# Redesigning an antibody Fv against a DUF1659 protein

Target, a DUF1659 domain-containing protein from Bacillus coahuilensis: MAQVNLKESKLRLEYGGEINEKGVQKIIAKTYGNIRLNASADDLHVVAQAIASLSSRPLLNVEKSDNFDIL

Starting Fv: VH: EVQLVESGGGLVQPGGSLRLSCAASGFTFSSNIISWVRQAPGKGLEWVSVIVYGILSDYADSVKGRFTISRHNSKNTLYLQMNSLRAEDTAVYYCARGGRYFDVWGQGTTVTVSS VL: DIVMTQSPSFLSASVGDRVTITCRASQGIDNKFLAWYQQKPGKAPKLLIYAADKLQSGVPSRFSGSGSGTEFTLTISSLQPEDFATYYCQQNDIFPPATFGQGTKLEIK

The predicted pose of the binder on its target:
Amino acid sequence: MAQVNLKESKLRLEYGGEINEKGVQKIIAKTYGNIRLNASADDLHVVAQAIASLSSRPLLNVEKSDNFDIL
Amino acid sequence: EVQLVESGGGLVQPGGSLRLSCAASGFTFSSNIISWVRQAPGKGLEWVSVIVYGILSDYADSVKGRFTISRHNSKNTLYLQMNSLRAEDTAVYYCARGGRYFDVWGQGTTVTVSS
Amino acid sequence: DIVMTQSPSFLSASVGDRVTITCRASQGIDNKFLAWYQQKPGKAPKLLIYAADKLQSGVPSRFSGSGSGTEFTLTISSLQPEDFATYYCQQNDIFPPATFGQGTKLEIK
């Protein structure tokens, strides 16, 4: 029977960049690829807020992505 | 009261590995942002790696894939595992607390990568 | 990435002198993210100025910071013997954090 094991988690923060001549704001994404496995949603929220406070650009969105091994 | 102490530096050959330690006192990593910052002989300061609240880490492009920051499960200690070392990694390595700016620094530990 | 360029790279001065060190950013930066550090030989850096113009606790009032946008200055109003050191500026834009200037070495004349 194959097993699905969490291998890594990534946190992707999307910041507001420059606004083009059409009024559309560019998205600047930064991916942080080393998250403690099984960090809670509350933990990730707190970390994302901390990281956003260290950046001068507005935070627009936060995403989590998970990679798994299939054994 | 608030201190950071680095250890584990030494002489290592190119392609070798070394693990540095950063021991904290007076605060915990769970509510703090800690970076590794290095300084090559006679050169300026270069940011290397960060850990945020003991949860999230990131690296400078120059060390990405070769260096890994981690924490001890039960000790107030961070590690920097350095693999595939190169001559340009020769530096004093500091751990430092802070995000926007670094308000607490250790005294540094020296890594020399030489044949 | 934002490049921080300090001038001068070397400065020779006498005790009692007023000195000014400049840090220029390749793009405008938010003052909240600009810091200055002092480093003596064989020692770790120490934070002097944060948020461009605010003194860190325990830093003598002869140190001051100013500037905005792309140009920032560190001023020592009356140089003391213990002020001979290397000085670095530092900034962030998007985390991860630090971009440092190349340093200004201040030597005794």
């Amino acid at each position: 029977m194959a097993q699905v094991n969490l291998k890594e988690s990534k946190l992707r923060l999307e910041y507001g960049g420059e606004i083009n001549e059409k009024g559309v704001q560019k998205i600047i994404a930064k991916t942080y690829g080393n998250i403690r496995l099984n960090a809670s949603a509350d933990d990730l929220h707190v970390v994302a807020q901390a990281i956003a406070s260290l950046s001068s650009r507005p935070l627009l969105n936060v995403e989590k992505s998970d990679n798994f091994d299939i054994l | 009261e608030v201190q950071l102490v680095e250890s584990g530096g030494g002489l290592v050959q190119p392609g070798g590995s070394l693990r540095l330690s950063c021991a904290a006192s007076g605060f915990t990593f769970s509510s703090n942002i800690i970076s590794w910052v290095r300084q090559a002989p006679g050169k300026g300061l270069e940011w290397v790696s960060v850990i945020v609240y003991g949860i999230l880490s990131d690296y400078a492009d120059s060390v990405k894939g070769r260096f890994t920051i981690s924490r001890h499960n039960s000790k107030n200690t961070l590690y920097l595992q350095m693999n595939s070392l190169r001559a340009e990694d020769t530096a004093v390595y500091y751990c430092a607390r802070g995000g926007r700016y670094f308000d607490v620094w250790g005294q540094g530990t020296t890594v020399t990568v030489s044949s | 990435d934002i490049v921080m360029t300090q001038s001068p790279s070397f400065l020779s001065a006498s005790v009692g002198d007023r000195v000014t060190i400049t840090c220029r950013a390749s793009q405008g930066i938010d003052n909240k993210f600009l810091a200055w550090y002092q480093q003596k030989p064989g020692k770790a850096p120490k934070l002097l100025i944060y948020a461009a113009d605010k003194l860190q606790s325990g830093v003598p009032s002869r140190f001051s910071g100013s500037g905005s946008g792309t140009e920032f200055t560190l001023t020592i109003s009356s140089l003391q013997p213990e002020d001979f050191a290397t000085y670095y500026c530092q900034q962030n834009d998007i985390f991860p954090p630090a971009t440092f200037g190349q340093g200004t070495k201040l030597e005794i004349k």

The site combined a largely hydrophobic helix (Asp43 to Leu54) with a strand and loop (Lys30 to Arg36). Heavy-chain CDR-H2 lay across both, with backbone hydrogen bonds to target Asn34 and Arg36, while CDR-H1, CDR-H3 and the light chain met the helix end around Leu54. Numbering is sequential along each chain. All structures and outcomes were computed, not measured.

## Heavy-chain I33F + R100L

With I33F + R100L, the complex was predicted to be more tightly bound. In CDR-H1, Ile33 had touched only target Leu54, whereas the larger Phe also reached Ala50 and Ile51. In CDR-H3, Leu100 traded arginine's hydrogen bond to the target Ser53 backbone for packing on Leu54. Covering more hydrophobic surface plausibly helped, and both mutations were kept.

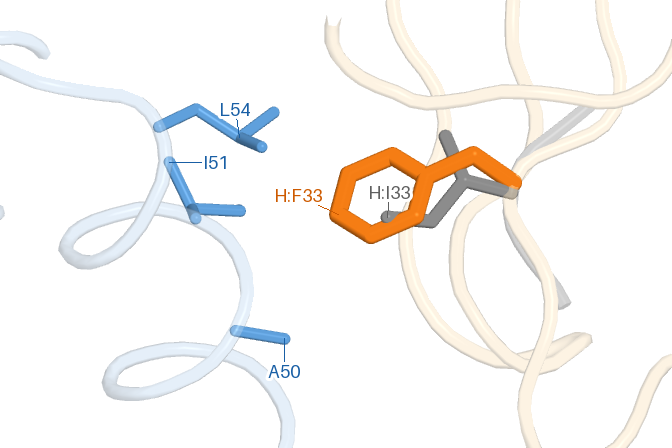
Heavy-chain I33F beside target Ala50, Ile51 and Leu54, with the old side chain gray, the new one orange and the target blue. In every panel, a dashed line is a polar contact in that particular model; the description keeps to bonds found in a majority of the models.

## Heavy-chain D58E + G99K + light-chain D53S

Relative to the best design so far, this variant was expected to bind worse. Heavy-chain Lys99 hydrogen-bonded to target Ser53 and packed on Leu54, but Glu58 rested on Tyr32 without the salt bridge Asp58 had made to Lys30. Helix packing also thinned. Light-chain position 53 made no steady contact either way.

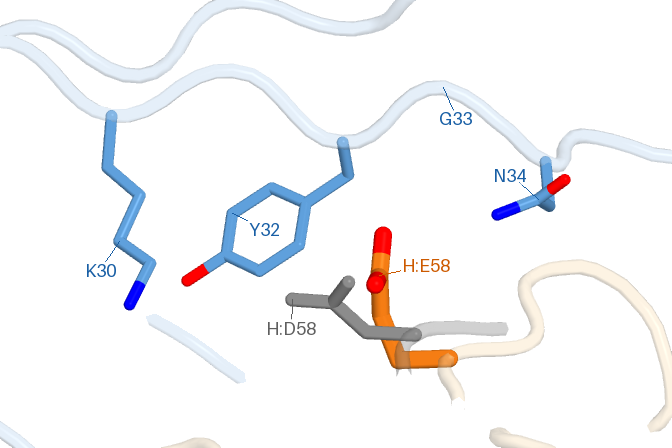
Heavy-chain D58E with target Lys30, Tyr32 and Asn34.

## Heavy-chain G99K + L100E + light-chain I94N

The short version for this combination: likely better binding, as modelled. Heavy-chain Lys99 again reached target Ser53 and Leu54, which glycine had only grazed, and Glu100 still packed on Leu54. In CDR-L3, Ile94 had lacked steady contact, but Asn94 hydrogen-bonded to Ser55 and paired backbones with Leu54. Polar partners probably suited the helix end. All three were carried forward.

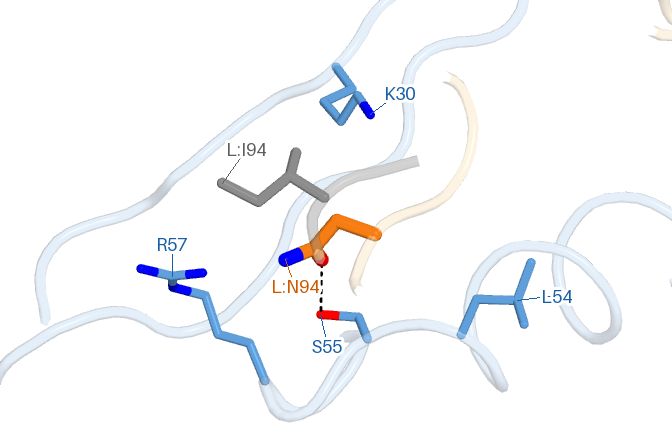
Light-chain I94N near target Leu54 and Ser55.

## Heavy-chain S31K + Y53L + D58E

With S31K + Y53L + D58E, the modelled complex seemed far more loosely bound. Heavy-chain Tyr53 had covered target Val46, Val47 and Ala50, and the smaller Leu no longer reached Ala50. Glu58 added a hydrogen bond to the Gly33 backbone, while Lys31 found no steady partner. The best design so far stood.

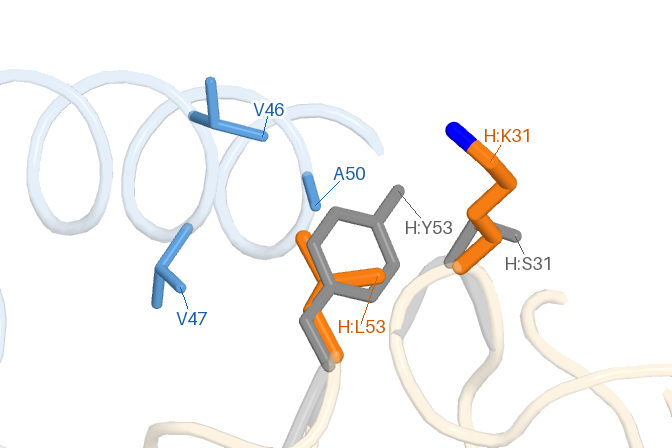
Heavy-chain Y53L and S31K near target Val46, Val47 and Ala50.

## Heavy-chain S30N + S31K + D58E

Against the best design so far, S30N + S31K + D58E was predicted to bind worse. The CDR-H1 mutations added only a faint touch on target Val46. Glu58 again bonded to target Gly33, but heavy-chain Leu56 lost Ile35 and light-chain Pro96 lost its backbone bond to Lys30. The milder drop hinted that Y53L had added to the previous loss.

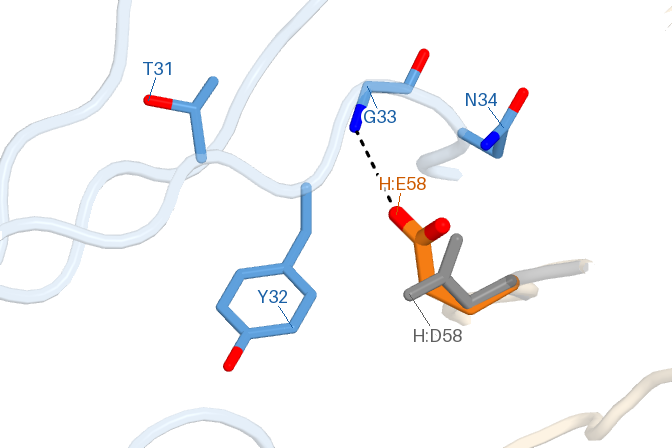
Heavy-chain D58E beside target Tyr32, Gly33 and Asn34.

## Heavy-chain I55S + S57R + D58Y

For I55S + S57R + D58Y, the prediction was much worse binding. The variant could not be placed reliably, so its contacts were unknown. Heavy-chain Ile55 and Ser57 had supplied the backbone bonds to target Arg36 and Asn34. Shrinking Ile55, which also packed on Asp43 and Val47, while adding bulk nearby may have unseated the loop.

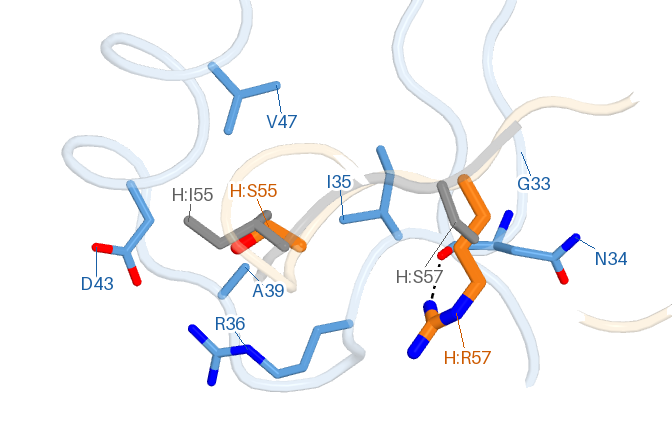
Heavy-chain I55S and S57R with target Asn34, Arg36, Asp43 and Val47.

## Heavy-chain I55T + D58E

With I55T + D58E, the predicted complex was more loosely bound. Heavy-chain Thr55 kept the backbone bond to target Arg36 and the packing on Val47, but the smaller, more polar side chain lost Asp43. Glu58 bonded to Gly33 once more, and light-chain Asn94 lost both hydrogen bonds.

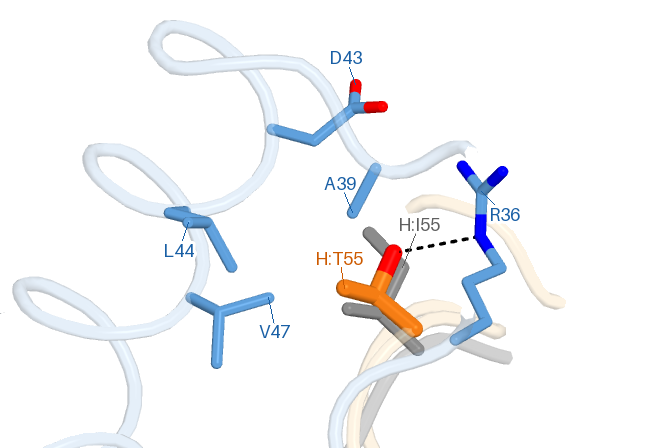
Heavy-chain I55T near target Arg36, Asp43 and Val47.

## Heavy-chain L56W + D58P

Compared with the best design so far, L56W + D58P was expected to bind worse. Heavy-chain Trp56 retained leucine's contacts with target Tyr32, Ile35, Val47 and Ile51 and added a bond to the Gly33 backbone. However, Pro58 left Tyr32, and light-chain Asn94 lost its hold on the helix end. Extra bulk or proline's rigidity may have shifted the Fv.

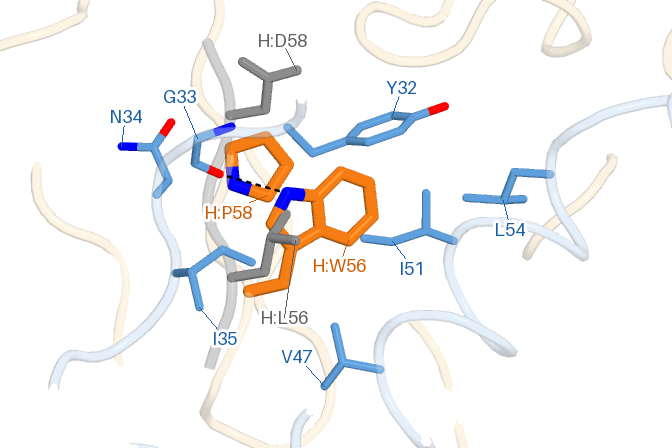
Heavy-chain L56W and D58P with target Tyr32, Ile35, Val47 and Ile51.

## Heavy-chain L56M + light-chain N94K

In short, this pair likely bound worse, by prediction. The unbranched heavy-chain Met56 kept target Tyr32, Ile35 and Ile51 but missed Val47. Light-chain Lys94 made none of asparagine's contacts with Leu54 and Ser55. Either loss could have been responsible.

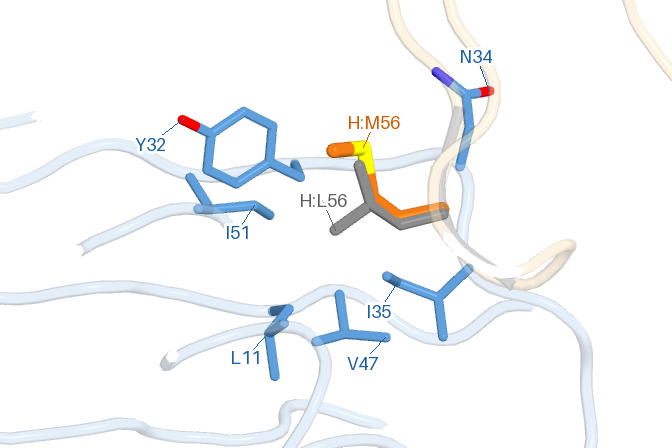
Heavy-chain L56M among target Tyr32, Ile35, Val47 and Ile51.

## Heavy-chain I55L + light-chain F33M

With these mutations, the modelled complex seemed about as tightly bound. Heavy-chain Leu55 preserved isoleucine's contacts and added packing on target Arg36. In CDR-L1, Met33 lay on Leu54 as Phe had. Both positions apparently accepted another sizeable hydrophobic residue, but neither mutation was kept.

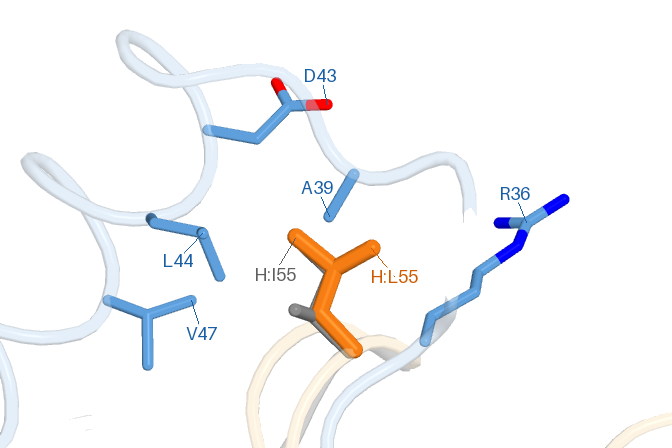
Heavy-chain I55L beside target Arg36, Asp43 and Val47.

## Heavy-chain V52L + light-chain N94S

Relative to the best design so far, this variant was predicted to bind far worse. Heavy-chain Leu52 packed on target Val47 and Ile51, which valine had only brushed. Light-chain Ser94, polar but shorter than Asn, lost Leu54 and Ser55 and merely grazed Lys30. That loss may have dominated, though crowding by Leu52 was also possible.

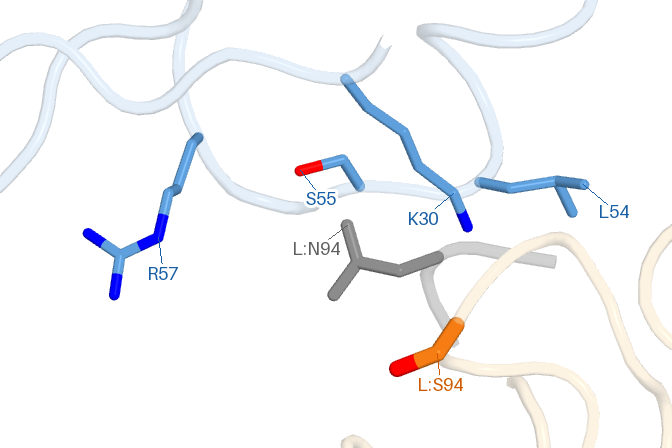
Light-chain N94S with target Lys30, Leu54 and Ser55.

## Heavy-chain Y53N + G54T

The short version for Y53N + G54T: likely no change in predicted binding. Heavy-chain Asn53 kept only Val47 of tyrosine's three target partners, while Thr54 hydrogen-bonded to Arg36, which glycine had scarcely reached. The new bond may have offset the lost packing. The pair was not adopted.

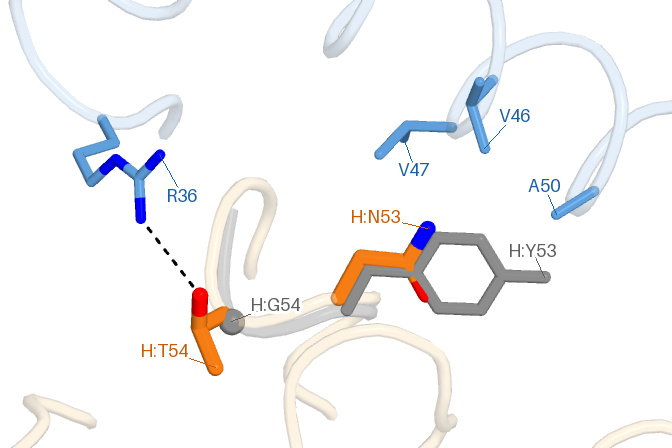
Heavy-chain Y53N and G54T near target Arg36, Val46, Val47 and Ala50.

## Heavy-chain F33S + Y53L + Y59L

With F33S + Y53L + Y59L, the computed complex was far more loosely bound. Heavy-chain Ser33 lost the ring's contacts with target Ala50 and Leu54, Leu53 held only Val46, and Leu59 gave up a faint touch on Asn34. Removing two aromatic rings from the helix probably left much of its hydrophobic face uncovered.

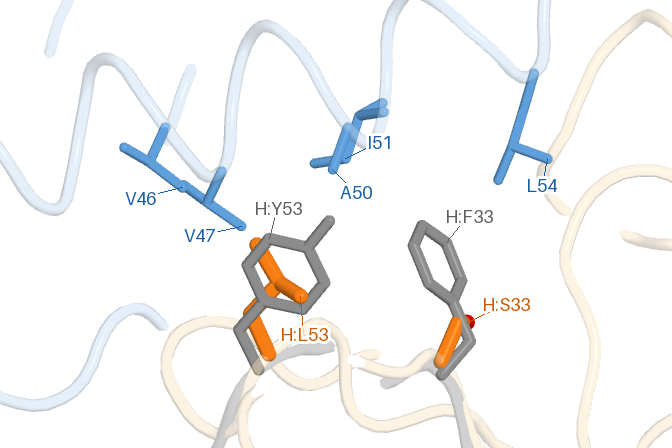
Heavy-chain Y53L and F33S facing target Val46, Ala50 and Leu54.

## Heavy-chain V52E + Y53N + light-chain F33L

Against the best design so far, this combination was expected to bind far worse. Heavy-chain Glu52 put a charge beside nonpolar target Val47 and Ala50, a probable mismatch. Asn53 made no steady contact, and heavy-chain Phe33 lost Leu54. Light-chain Leu33 still packed on Leu54.

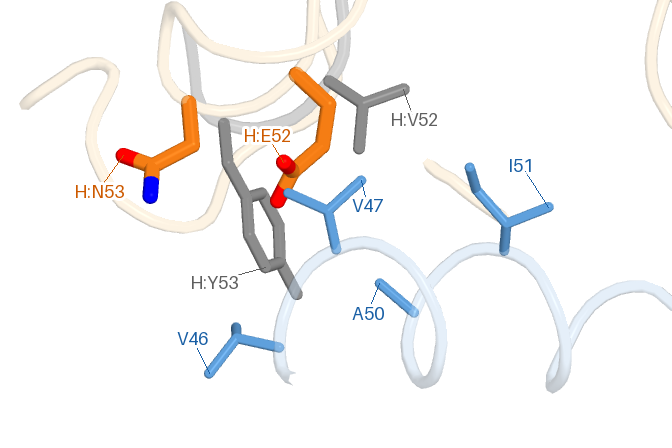
Heavy-chain Y53N and V52E with target Val46, Val47, Ala50 and Ile51.

## Heavy-chain L56F + E100N

For L56F + E100N, the prediction was worse binding. Heavy-chain Phe56 gained target Gly33 but lost Val47, and the shorter Asn100 hardly reached Leu54. Light-chain Asn94 also let go of Ser55, as it had with Trp56, suggesting that a ring here might disturb the wider fit.

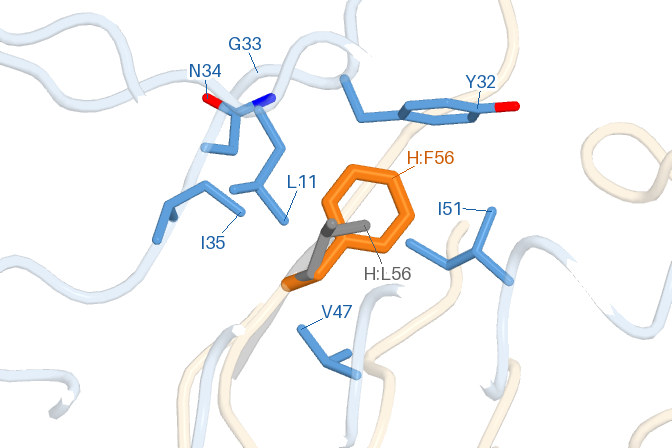
Heavy-chain L56F among target Tyr32, Gly33, Ile35 and Val47.

## Heavy-chain I55D + E100F + light-chain N94Q

With these mutations, the complex was predicted to be far more loosely bound. No reliable pose emerged to explain why. Heavy-chain Asp55 would have brought a negative charge near target Asp43 and hydrophobic Val47, while the other mutations altered two contacts with Leu54.

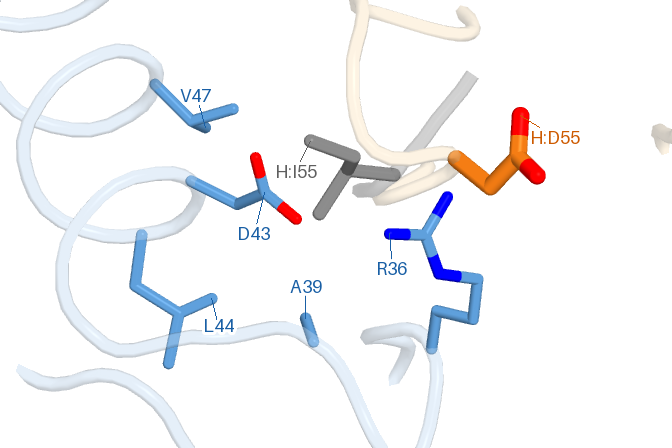
Heavy-chain I55D, laid onto the earlier design's pose, near target Arg36, Asp43 and Val47.

## The overall best design

The best design carried heavy-chain I33F + G99K + R100E and light-chain I94N. It had a confidently modelled interface and was predicted to bind far better than the start.

Final Fv: VH: EVQLVESGGGLVQPGGSLRLSCAASGFTFSSNFISWVRQAPGKGLEWVSVIVYGILSDYADSVKGRFTISRHNSKNTLYLQMNSLRAEDTAVYYCARGKEYFDVWGQGTTVTVSS VL: DIVMTQSPSFLSASVGDRVTITCRASQGIDNKFLAWYQQKPGKAPKLLIYAADKLQSGVPSRFSGSGSGTEFTLTISSLQPEDFATYYCQQNDNFPPATFGQGTKLEIK

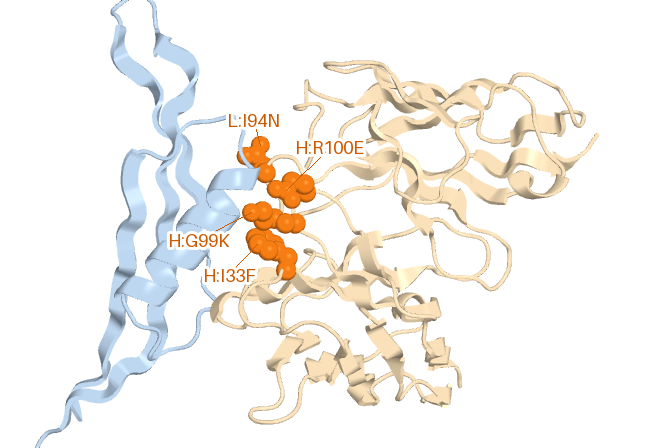
The final complex, with the target pale blue, the binder pale orange and changed side chains as orange spheres.

## What the target wanted

Mutations always came in groups, so these preferences were inferred. The predictions favored hydrophobic cover of the target helix: heavy-chain Phe33 on Ala50 and Leu54, Ile or Leu at 55 on Val47, and Leu56 between helix and strand. Heavy-chain Tyr53 covered Val46 to Ala50, and its replacement broke even only alongside Thr54. CDR-H2 also held backbone bonds to target Asn34 and Arg36.

At the helix end, the predictions favored polar partners, with heavy-chain Lys99 bonding to target Ser53 and light-chain Asn94 to Leu54 and Ser55. Heavy-chain Glu100 and a hydrophobic residue at light-chain 33 completed the packing on Leu54.

They disfavored variants with small polar residues at heavy-chain 33 or 55, acidic ones at 52 or 55, or any tested replacement of heavy-chain Leu56, heavy-chain Asp58 or light-chain Asn94.